Student: The target is a Gp19/Gp15/Gp42 family protein from Nocardiaceae, possibly a single domain, and the site spans helices and neighboring loops.

The target's sequence is: MSQSFATTDDLQKRWRGYNPADGQVAEELLVDAALWLSAWFPGAAAAAETNPELAQALLMVSCSMVKRALLNGDTEGQASNSETVGPFAYQVAYRNPDGNLYILAAERDLLARLLGLSAGGAVSMNAPGGL

The starting binder, a nanobody, is: EVQLVESGGGVVQPGGSLRLSCAASGFTISDYYMYWYRQAAGIERELIAAISPNGKTGYVDSVKGRFTISRDNSENTMYLQMNSLRAEDTGLYYCATAILVGRFGVDFYWGQGTLVTVSS

Modelled complex:
């Protein structure tokens, strides 16, 4: 029974540097990513049941979130916002309270667009320390 | 059965304070992420605060420094202390939790909401 938008197989297919020894941690992070995507976008999980494009986007964003979390775990302590500094579309839009899972503005905008959300409430959060 | 009941909403002047409560039953709140959302008229619910199972908290920029999420595990109750309230804080406030089920894994449980009106 899957409790995530993506599997470790999806992650491995999309990330050449994936280490299978991380499989259990990656599964746990994929579950956490689904929780946070659902919290940031209420209704997205239900909508994805009938919208293949949205389901694919949630899969892709989940994999990106977990890849970033696994790579940033090597740097200990502070997740550097400099890894996400750059053009506006690459800035962090939402970050979980633990700090290890986040989405970029481009990812938020893609999901919001597929959900038909306005730019108002759902996209007002920004780094650092935001949800 | 999971239930969440919000209370503590009311009418307050700008600059004032309110404390919202979310009484939970059917699960242990310290085992799950707990959330506060708000919904102003005509827009979608927005996540404003969260507390993790290990007690870490997060806030959106618009409330950071003014709102504090907390919980009392012995009473299975979560709180939102809202200080320095502004007119834009007016809305219906919901507490929520997510419990993983099914293929896309997340059922959200919501309270009925408690209304906060900030008006001069």
């Amino acid at each position: 029974m899957s409790q995530s938008f993506a599997t470790t197989d999806d992650l491995q297919k999309r990330w050449r540097g994936y280490n299978p020894a991380d499989g259990q941690v990656a599964e746990e992070l994929l579950v956490d990513a689904a929780l946070w995507l659902s919290a940031w976008f209420p209704g997205a999980a239900a909508a994805a049941e009938t919208n293949p494009e949205l389901a694919q986007a949630l899969l892709m964003v989940s994999c990106s979130m977990v890849k970033r979390a696994l790579l940033n775990g090597d740097t200990e302590g502070q997740a550097s916002n400099s890894e996400t500094v750059g053009p506006f579309a690459y800035q962090v839009a939402y970050r979980n309270p633990d700090g290890n899972l986040y989405i970029l503005a481009a990812e938020r905008d893609l999901l919001a667009r597929l959900l038909g959300l306005s730019a108002g409430g759902a996209v007002s959060m920004n780094a650092p320390g935001g949800l | 059965e999971v239930q969440l009941v919000e209370s503590g909403g009311g009418v307050v002047q700008p600059g004032g304070s309110l404390r919202l409560s979310c009484a939970a039953s059917g699960f242990t709140i310290s085992d799950y992420y707990m959330y506060w959302y708000r919904q102003a008229a005509g827009i979608e619910r927005e996540l404003i605060a969260a507390i993790s199972p290990n007690g870490k908290t997060g806030y959106v920029d618009s409330v950071k420094g003014r709102f504090t999420i907390s919980r009392d595990n012995s009473e299975n109750t979560m709180y939102l202390q809202m200080n320095s309230l502004r007119a834009e804080d007016t809305g219906l406030y919901y507490c929520a939790t997510a419990i993983l089920v099914g293929r896309f894994g997340v059922d959200f449980y919501w309270g009925q909401g408690t209304l906060v009106t900030v008006s001069s």

How are its mutations judged?

Tutor: Every structure and every effect on binding here is computed by a model, not measured. Each step mutates the running best, which is replaced only by a variant predicted to do better. Residues are numbered sequentially along each chain, not by an antibody scheme.

Student: Which way does binding move with S52F in CDR2 and L100F in CDR3?

Tutor: Sharply downward, in the prediction. Originally, binder S52 grazes target D98, and binder L100 rests against target V31 and L35. The variant cannot be placed reliably. Either ring may be too bulky, but their effects cannot be separated.

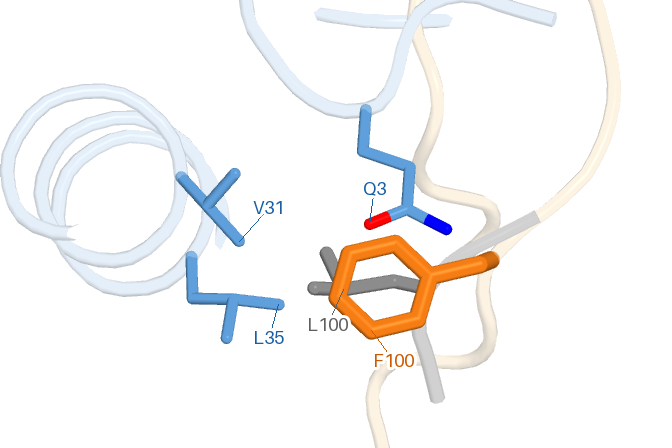
L100F is shown with the old side chain in gray, the new one in orange, and target Q3, V31 and L35 in blue. In every panel, a dashed line is a polar contact in that particular model; the description keeps to bonds found in a majority of the models.

Student: Do L100I and R103F, both in CDR3, make the binder less effective?

Tutor: No, it is predicted to be about equally effective. Binder I100 meets target Q3 in place of V31 and L35, while position 103 only brushes the target's N-terminus with either side chain. The starting design remains the running best.

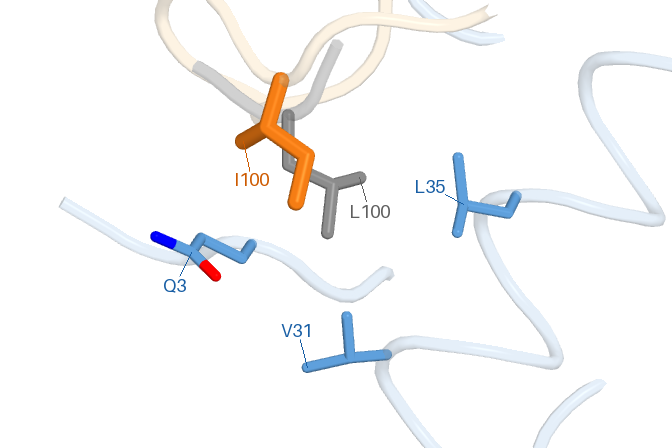
L100I is shown with target Q3, V31 and L35.

Student: What affinity change is expected for Y33N in CDR1?

Tutor: An increase is expected, so Y33N is carried forward. The tyrosine lies against target L35 and W36 and hydrogen-bonds to D98. Asparagine keeps only W36, and binder L100 loses target V31, but binder S52 now hydrogen-bonds to target D98. The smaller side chain may let that serine approach the carboxylate.

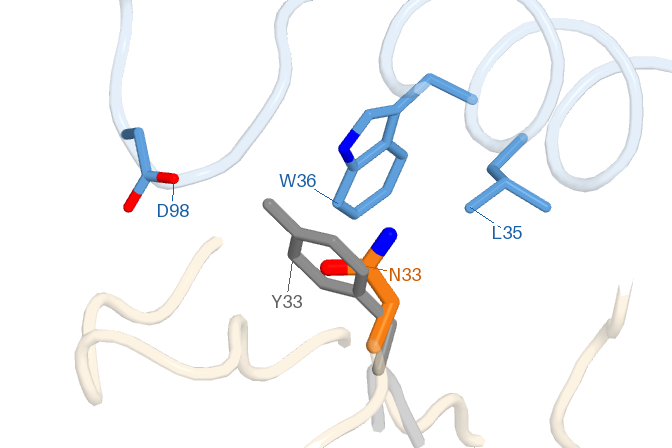
Y33N is shown with target L35, W36 and D98.

Student: In which direction does N33Q take binding?

Tutor: Predicted binding deteriorates greatly. Binder N33 sits against target W36, whereas the glutamine variant has no dependable pose. Both residues carry an amide, so glutamine's extra methylene may put it where it fits poorly.

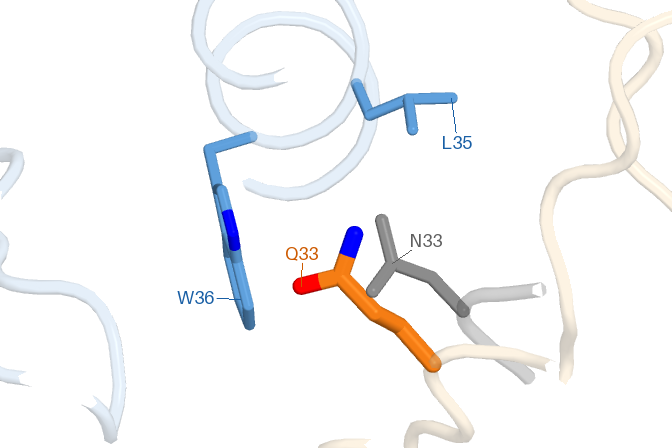
N33Q is shown with target L35 and W36.

Student: Is the binder less effective with Y35R in CDR1 and V101N in CDR3?

Tutor: Yes, far less, by the prediction. Beforehand, binder Y35 lies against target W36 and A39, while binder V101 hardly reaches target Q3. Afterward, the placement is uncertain. Putting a charge against that nonpolar patch is a plausible cause, though neither mutation is tested alone.

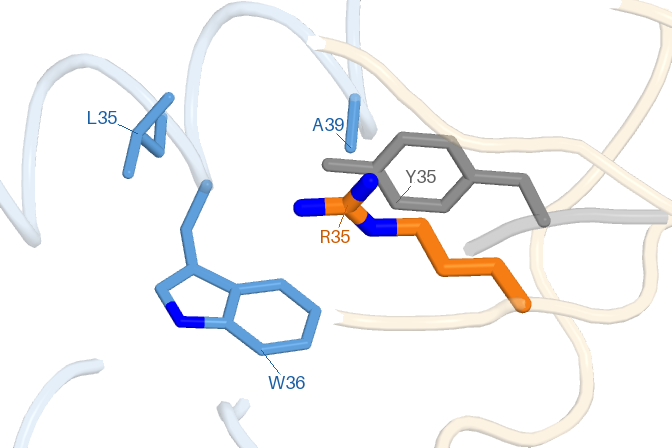
Y35R is shown with target L35, W36 and A39.

Student: What should happen to affinity with N33Y and S52E?

Tutor: A decrease is predicted. The pose shifts, and the restored tyrosine contacts target L35 and W36 and hydrogen-bonds to D32. Binder E52 touches target W36, but replaces serine's hydrogen bond to target D98 with a nearby like charge. Binder K56 loses target P97 and forms a salt bridge with D98, and binder W110 gains target P42. Both charge repulsion and the tyrosine's return may contribute.

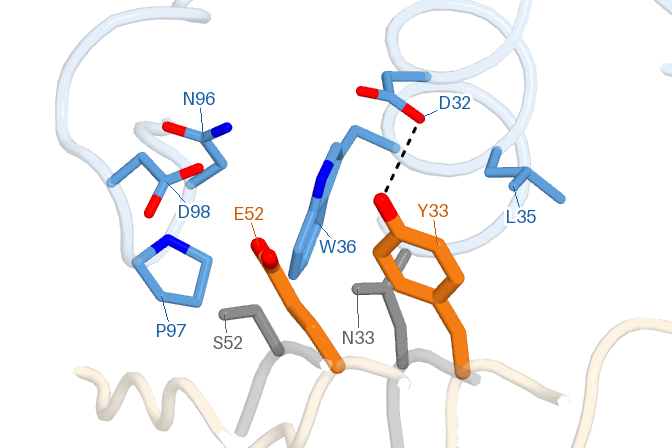
N33Y and S52E are shown with target D32, L35, W36, P97 and D98.

Student: Which way does binding go with N33I plus Y59S in CDR2?

Tutor: Downward, as modelled. Binder I33 keeps the contact with target W36. Binder Y59 only skims the target's C-terminus, whereas S59 makes a backbone-to-backbone hydrogen bond with target N126. In the shifted pose, binder N54 also bonds to target D98, and binder L100 regains target V31. These added contacts do not explain the decline.

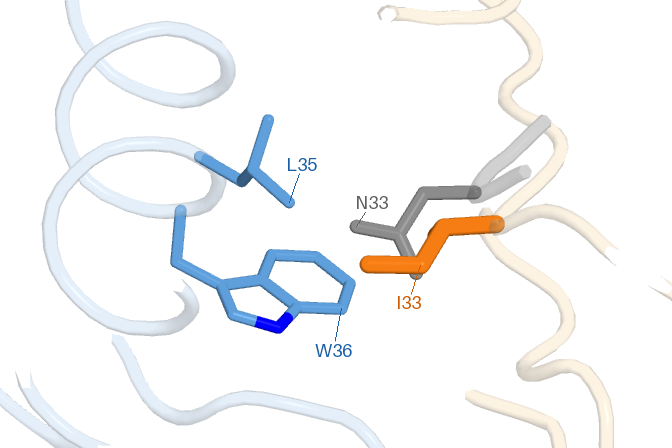
N33I is shown with target L35 and W36.

Student: Do N33L and the CDR3 mutation F104A render the binder less effective?

Tutor: Yes, much less effective in the prediction. Binder F104 nestles among target F5, A48 and A55, while alanine merely grazes Q3. Binder L33 still meets target W36, but binder S52 loses its bond to target D98. New contacts from binder Y37 and W110 to target A39 and P42, respectively, apparently cannot compensate. Losing the ring probably matters, though N33L may share the blame.

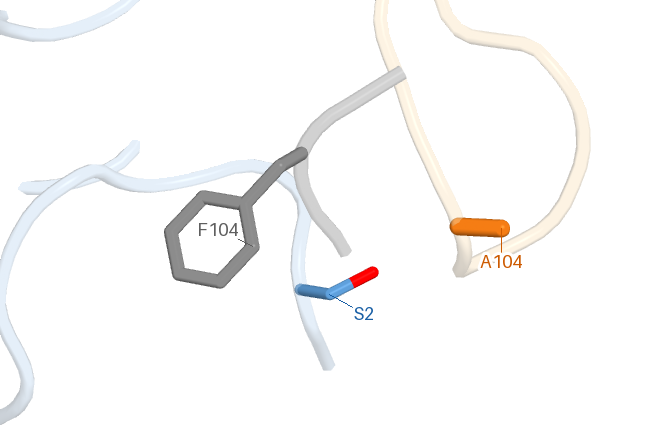
F104A is shown near target S2, with the old binder laid onto the new pose.

Student: What is the expected affinity change for F108M in CDR3?

Tutor: None to speak of is predicted. Phenylalanine covers target S38 and A39, and methionine keeps only S38. Meanwhile, binder L100, V106 and W110 pick up target V31, A34 and P42, respectively, perhaps offsetting the loss. The running best still carries only Y33N.

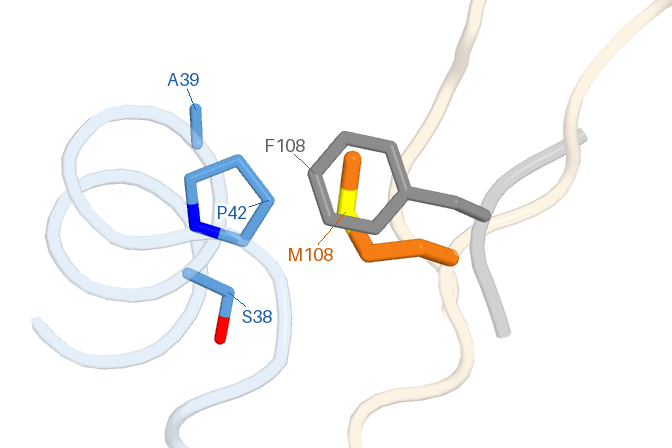
F108M is shown with target S38, A39 and P42.

Student: How does binding respond to N33Y with V106M in CDR3?

Tutor: It is predicted to deteriorate. Binder Y33 again adds target L35 and a hydrogen bond to D98 alongside W36. At binder position 106, methionine keeps target S38 and trades A45 for L35. Undoing the favorable Y33N could account for the decline, so methionine's own effect is unclear.

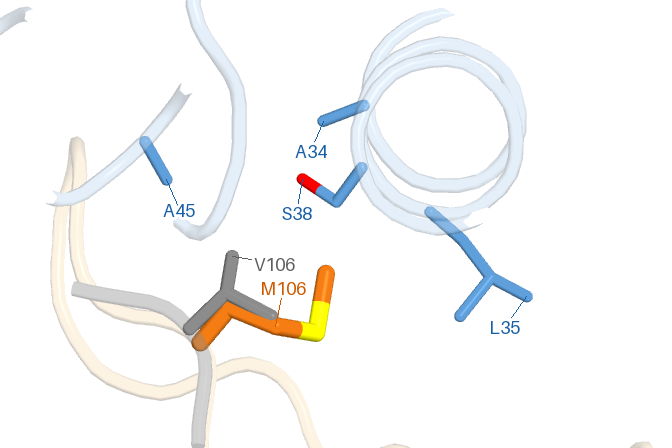
V106M is shown with target A34, L35, S38 and A45.

Student: Does pairing N33Y with K56R in CDR2 make the binder less effective?

Tutor: Yes, according to the model. Arginine keeps lysine's contacts with target P97 and D98 and adds a salt bridge to D98. Binder Y33 touches target L35 as well as W36, but the bond from binder S52 to target D98 disappears. The salt bridge is apparently not enough to rescue a design with tyrosine restored.

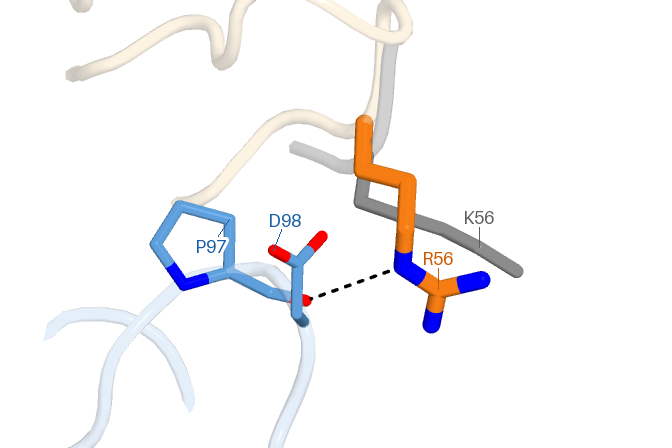
K56R is shown with target P97 and D98.

Student: What change in affinity is expected from L100W?

Tutor: The prediction is a decrease. Leucine contacts target Q3 and L35; tryptophan keeps both and adds A34, but the pose shifts. Making room for the large ring may disturb the fit elsewhere.

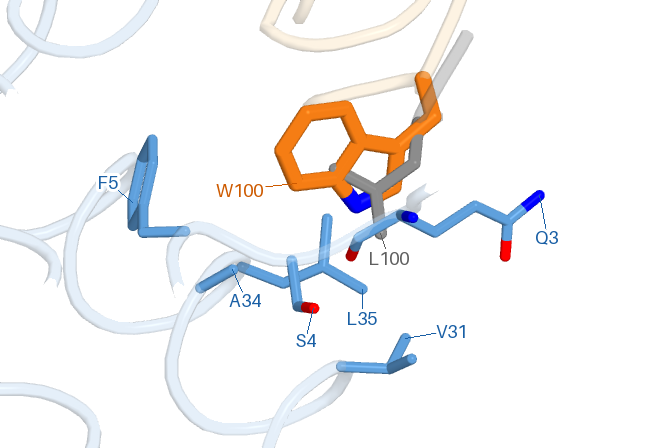
L100W is shown with target Q3, V31, A34 and L35.

Student: Which direction does binding take with V106I and F108H?

Tutor: Upward: predicted binding improves, and both mutations join the running best. Binder V106 contacts target S38 and A45, whereas I106 lies along A34, L35 and S38. Binder H108 gives up phenylalanine's contact with target A39, but stays against S38 and hydrogen-bonds to its backbone. Binder W110 also gains target P42. A slightly larger branched side chain and a polar ring may suit this helix, though neither earns the credit alone.

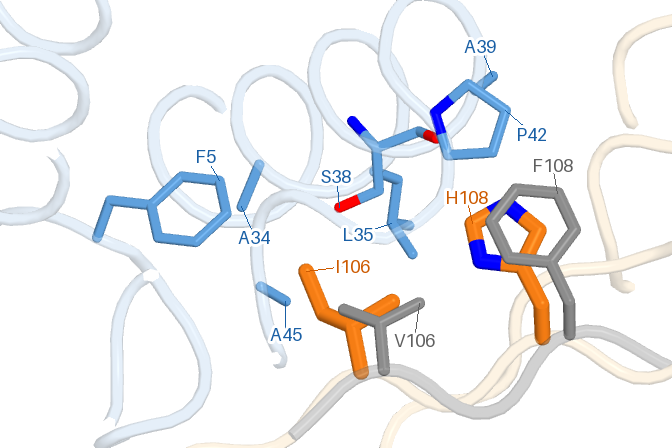
V106I and F108H are shown with target A34, L35, S38, A39, P42 and A45.

Student: Do L100I and G102S in CDR3 leave the binder less effective?

Tutor: No, it is predicted to be more effective, and both are kept. Binder I100 retains target L35 and swaps V31 for Q3. The backbone of binder G102 bonds to target Q3, while S102 has no lasting target contact. Elsewhere, binder R103 gains a hydrogen bond to the backbone of target F5, and binder F104 and V60 gain target A55 and N126, respectively, although binder I106 loses target L35. The loop may settle differently. L100I also appears in an earlier, neutral pair, so its own contribution is uncertain.

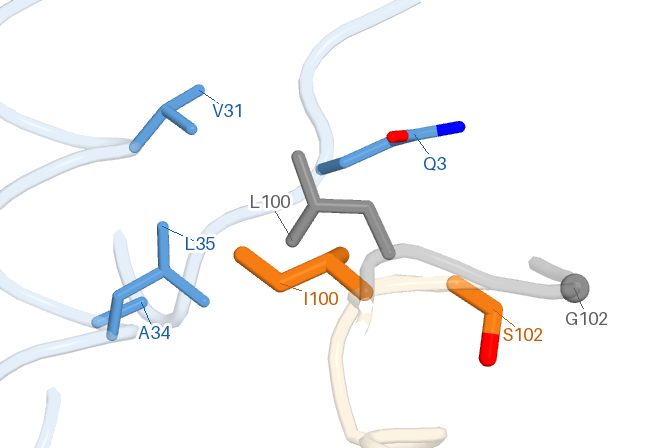
L100I and G102S are shown with target Q3, V31, A34 and L35.

Student: What is I100M expected to do to affinity?

Tutor: Computed affinity falls. Methionine adds target A34 to isoleucine's Q3 and L35, but binder framework residues V60 and D61 lose target N126 and A127. The longer side chain may gain locally at the expense of the interface's other end.

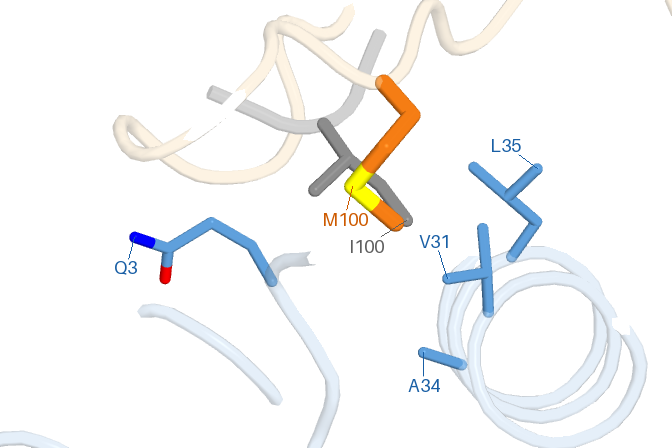
I100M is shown with target Q3, V31, A34 and L35.

Student: Does binding move up or down with R103N?

Tutor: Far down, in the prediction. Binder R103 hydrogen-bonds to the backbone of target F5, and with asparagine no trustworthy pose emerges. Arginine's reach may matter in this version of the loop; the earlier pair containing R103F is tolerated in a design that lacks this bond.

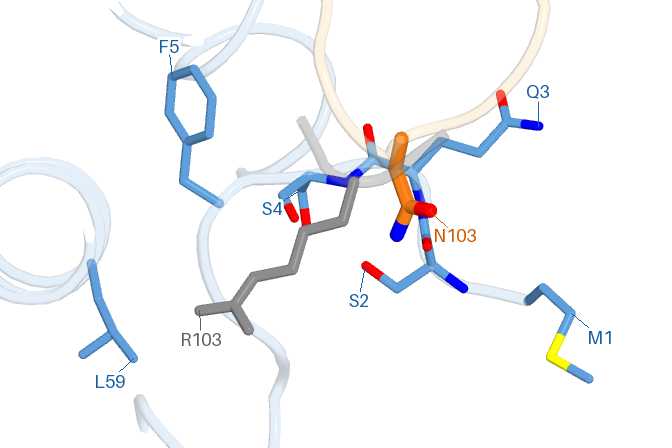
R103N is shown with target M1 through F5 and L59, with the variant laid onto the earlier design's pose.

Student: Is the binder less effective with R103N and F104L together?

Tutor: Yes, it is predicted to be far less effective. Binder N103 loses the bond to target F5 and only brushes Q3. Binder F104 fits among target F5, A45, A48, E49 and A55, whereas leucine scarcely reaches E49. Binder V60 and D61 again lose target N126 and A127. Leucine seems a poor substitute for the ring, but R103N is already very damaging alone.

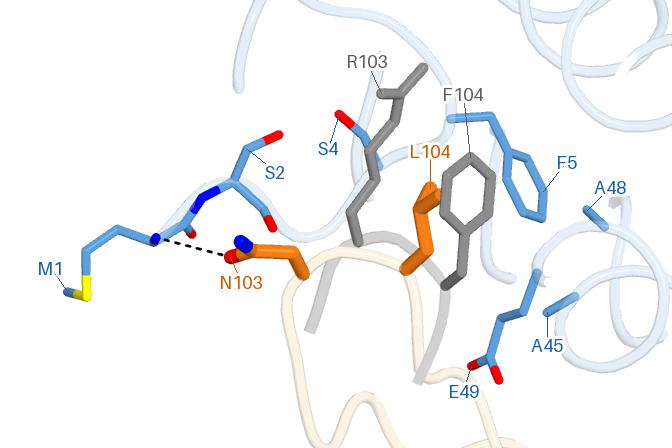
F104L and R103N are shown with target F5, A45, A48 and E49.

Student: What affinity change is expected with K56Y and H108E?

Tutor: A large decrease is expected. Binder K56 lies against target P97 and D98, and binder H108 against target S38; the variant cannot be positioned with confidence. Removing a positive charge beside an aspartate could hurt, as could placing a carboxylate near backbone carbonyls.

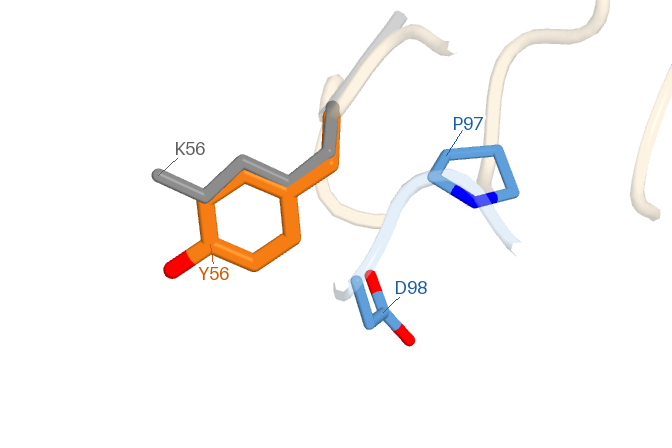
K56Y is shown with target P97 and D98.

Student: Which design is best overall?

Tutor: The one carrying Y33N, L100I, G102S, V106I and F108H. It is predicted to bind far better than the start, with a confidently modelled interface.

Its sequence is: EVQLVESGGGVVQPGGSLRLSCAASGFTISDYNMYWYRQAAGIERELIAAISPNGKTGYVDSVKGRFTISRDNSENTMYLQMNSLRAEDTGLYYCATAIIVSRFGIDHYWGQGTLVTVSS

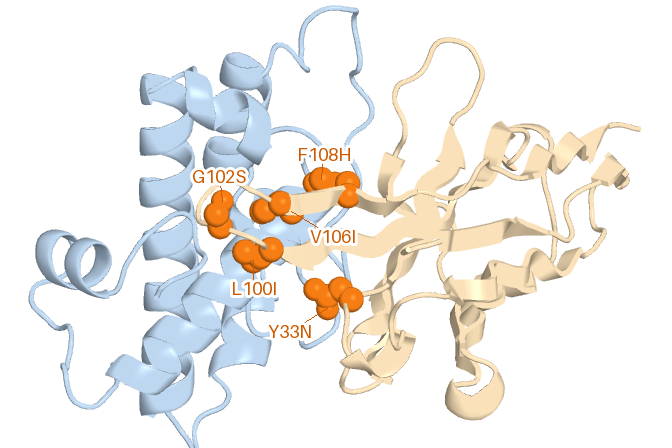
The final complex is shown with the target in pale blue, the binder in pale orange, and side chains that differ from the start as orange spheres.

Student: So what does this target want from a binder?

Tutor: The predictions favor aromatic and nonpolar cover for target W36, A39, P42 and L131, supplied by binder Y35, Y37, L47 and A50, with Y37 also bonding to the target backbone. Binder V60 and D61 hold the target's C-terminal loop. Around target W36 and D98, the favored binder set is asparagine at 33, a small hydrogen-bonding serine at 52 and a positive lysine at 56.

In CDR3, they favor branched I100 against target Q3 and L35, paired with S102, and I106 with H108 against target S38. Binder R103 reaches the backbone of target F5, while the ring of binder F104 fills the patch around target F5, A48 and A55.

They argue against glutamine or tyrosine at binder position 33, tryptophan or methionine at 100, and asparagine at 103. Less certainly, because the evidence comes from paired mutations, they discourage shrinking binder F104, putting a charge at 35, or introducing acids at 52 or 108. Extra local contacts are no guarantee of better predicted binding, especially when the pose shifts or other contacts are lost.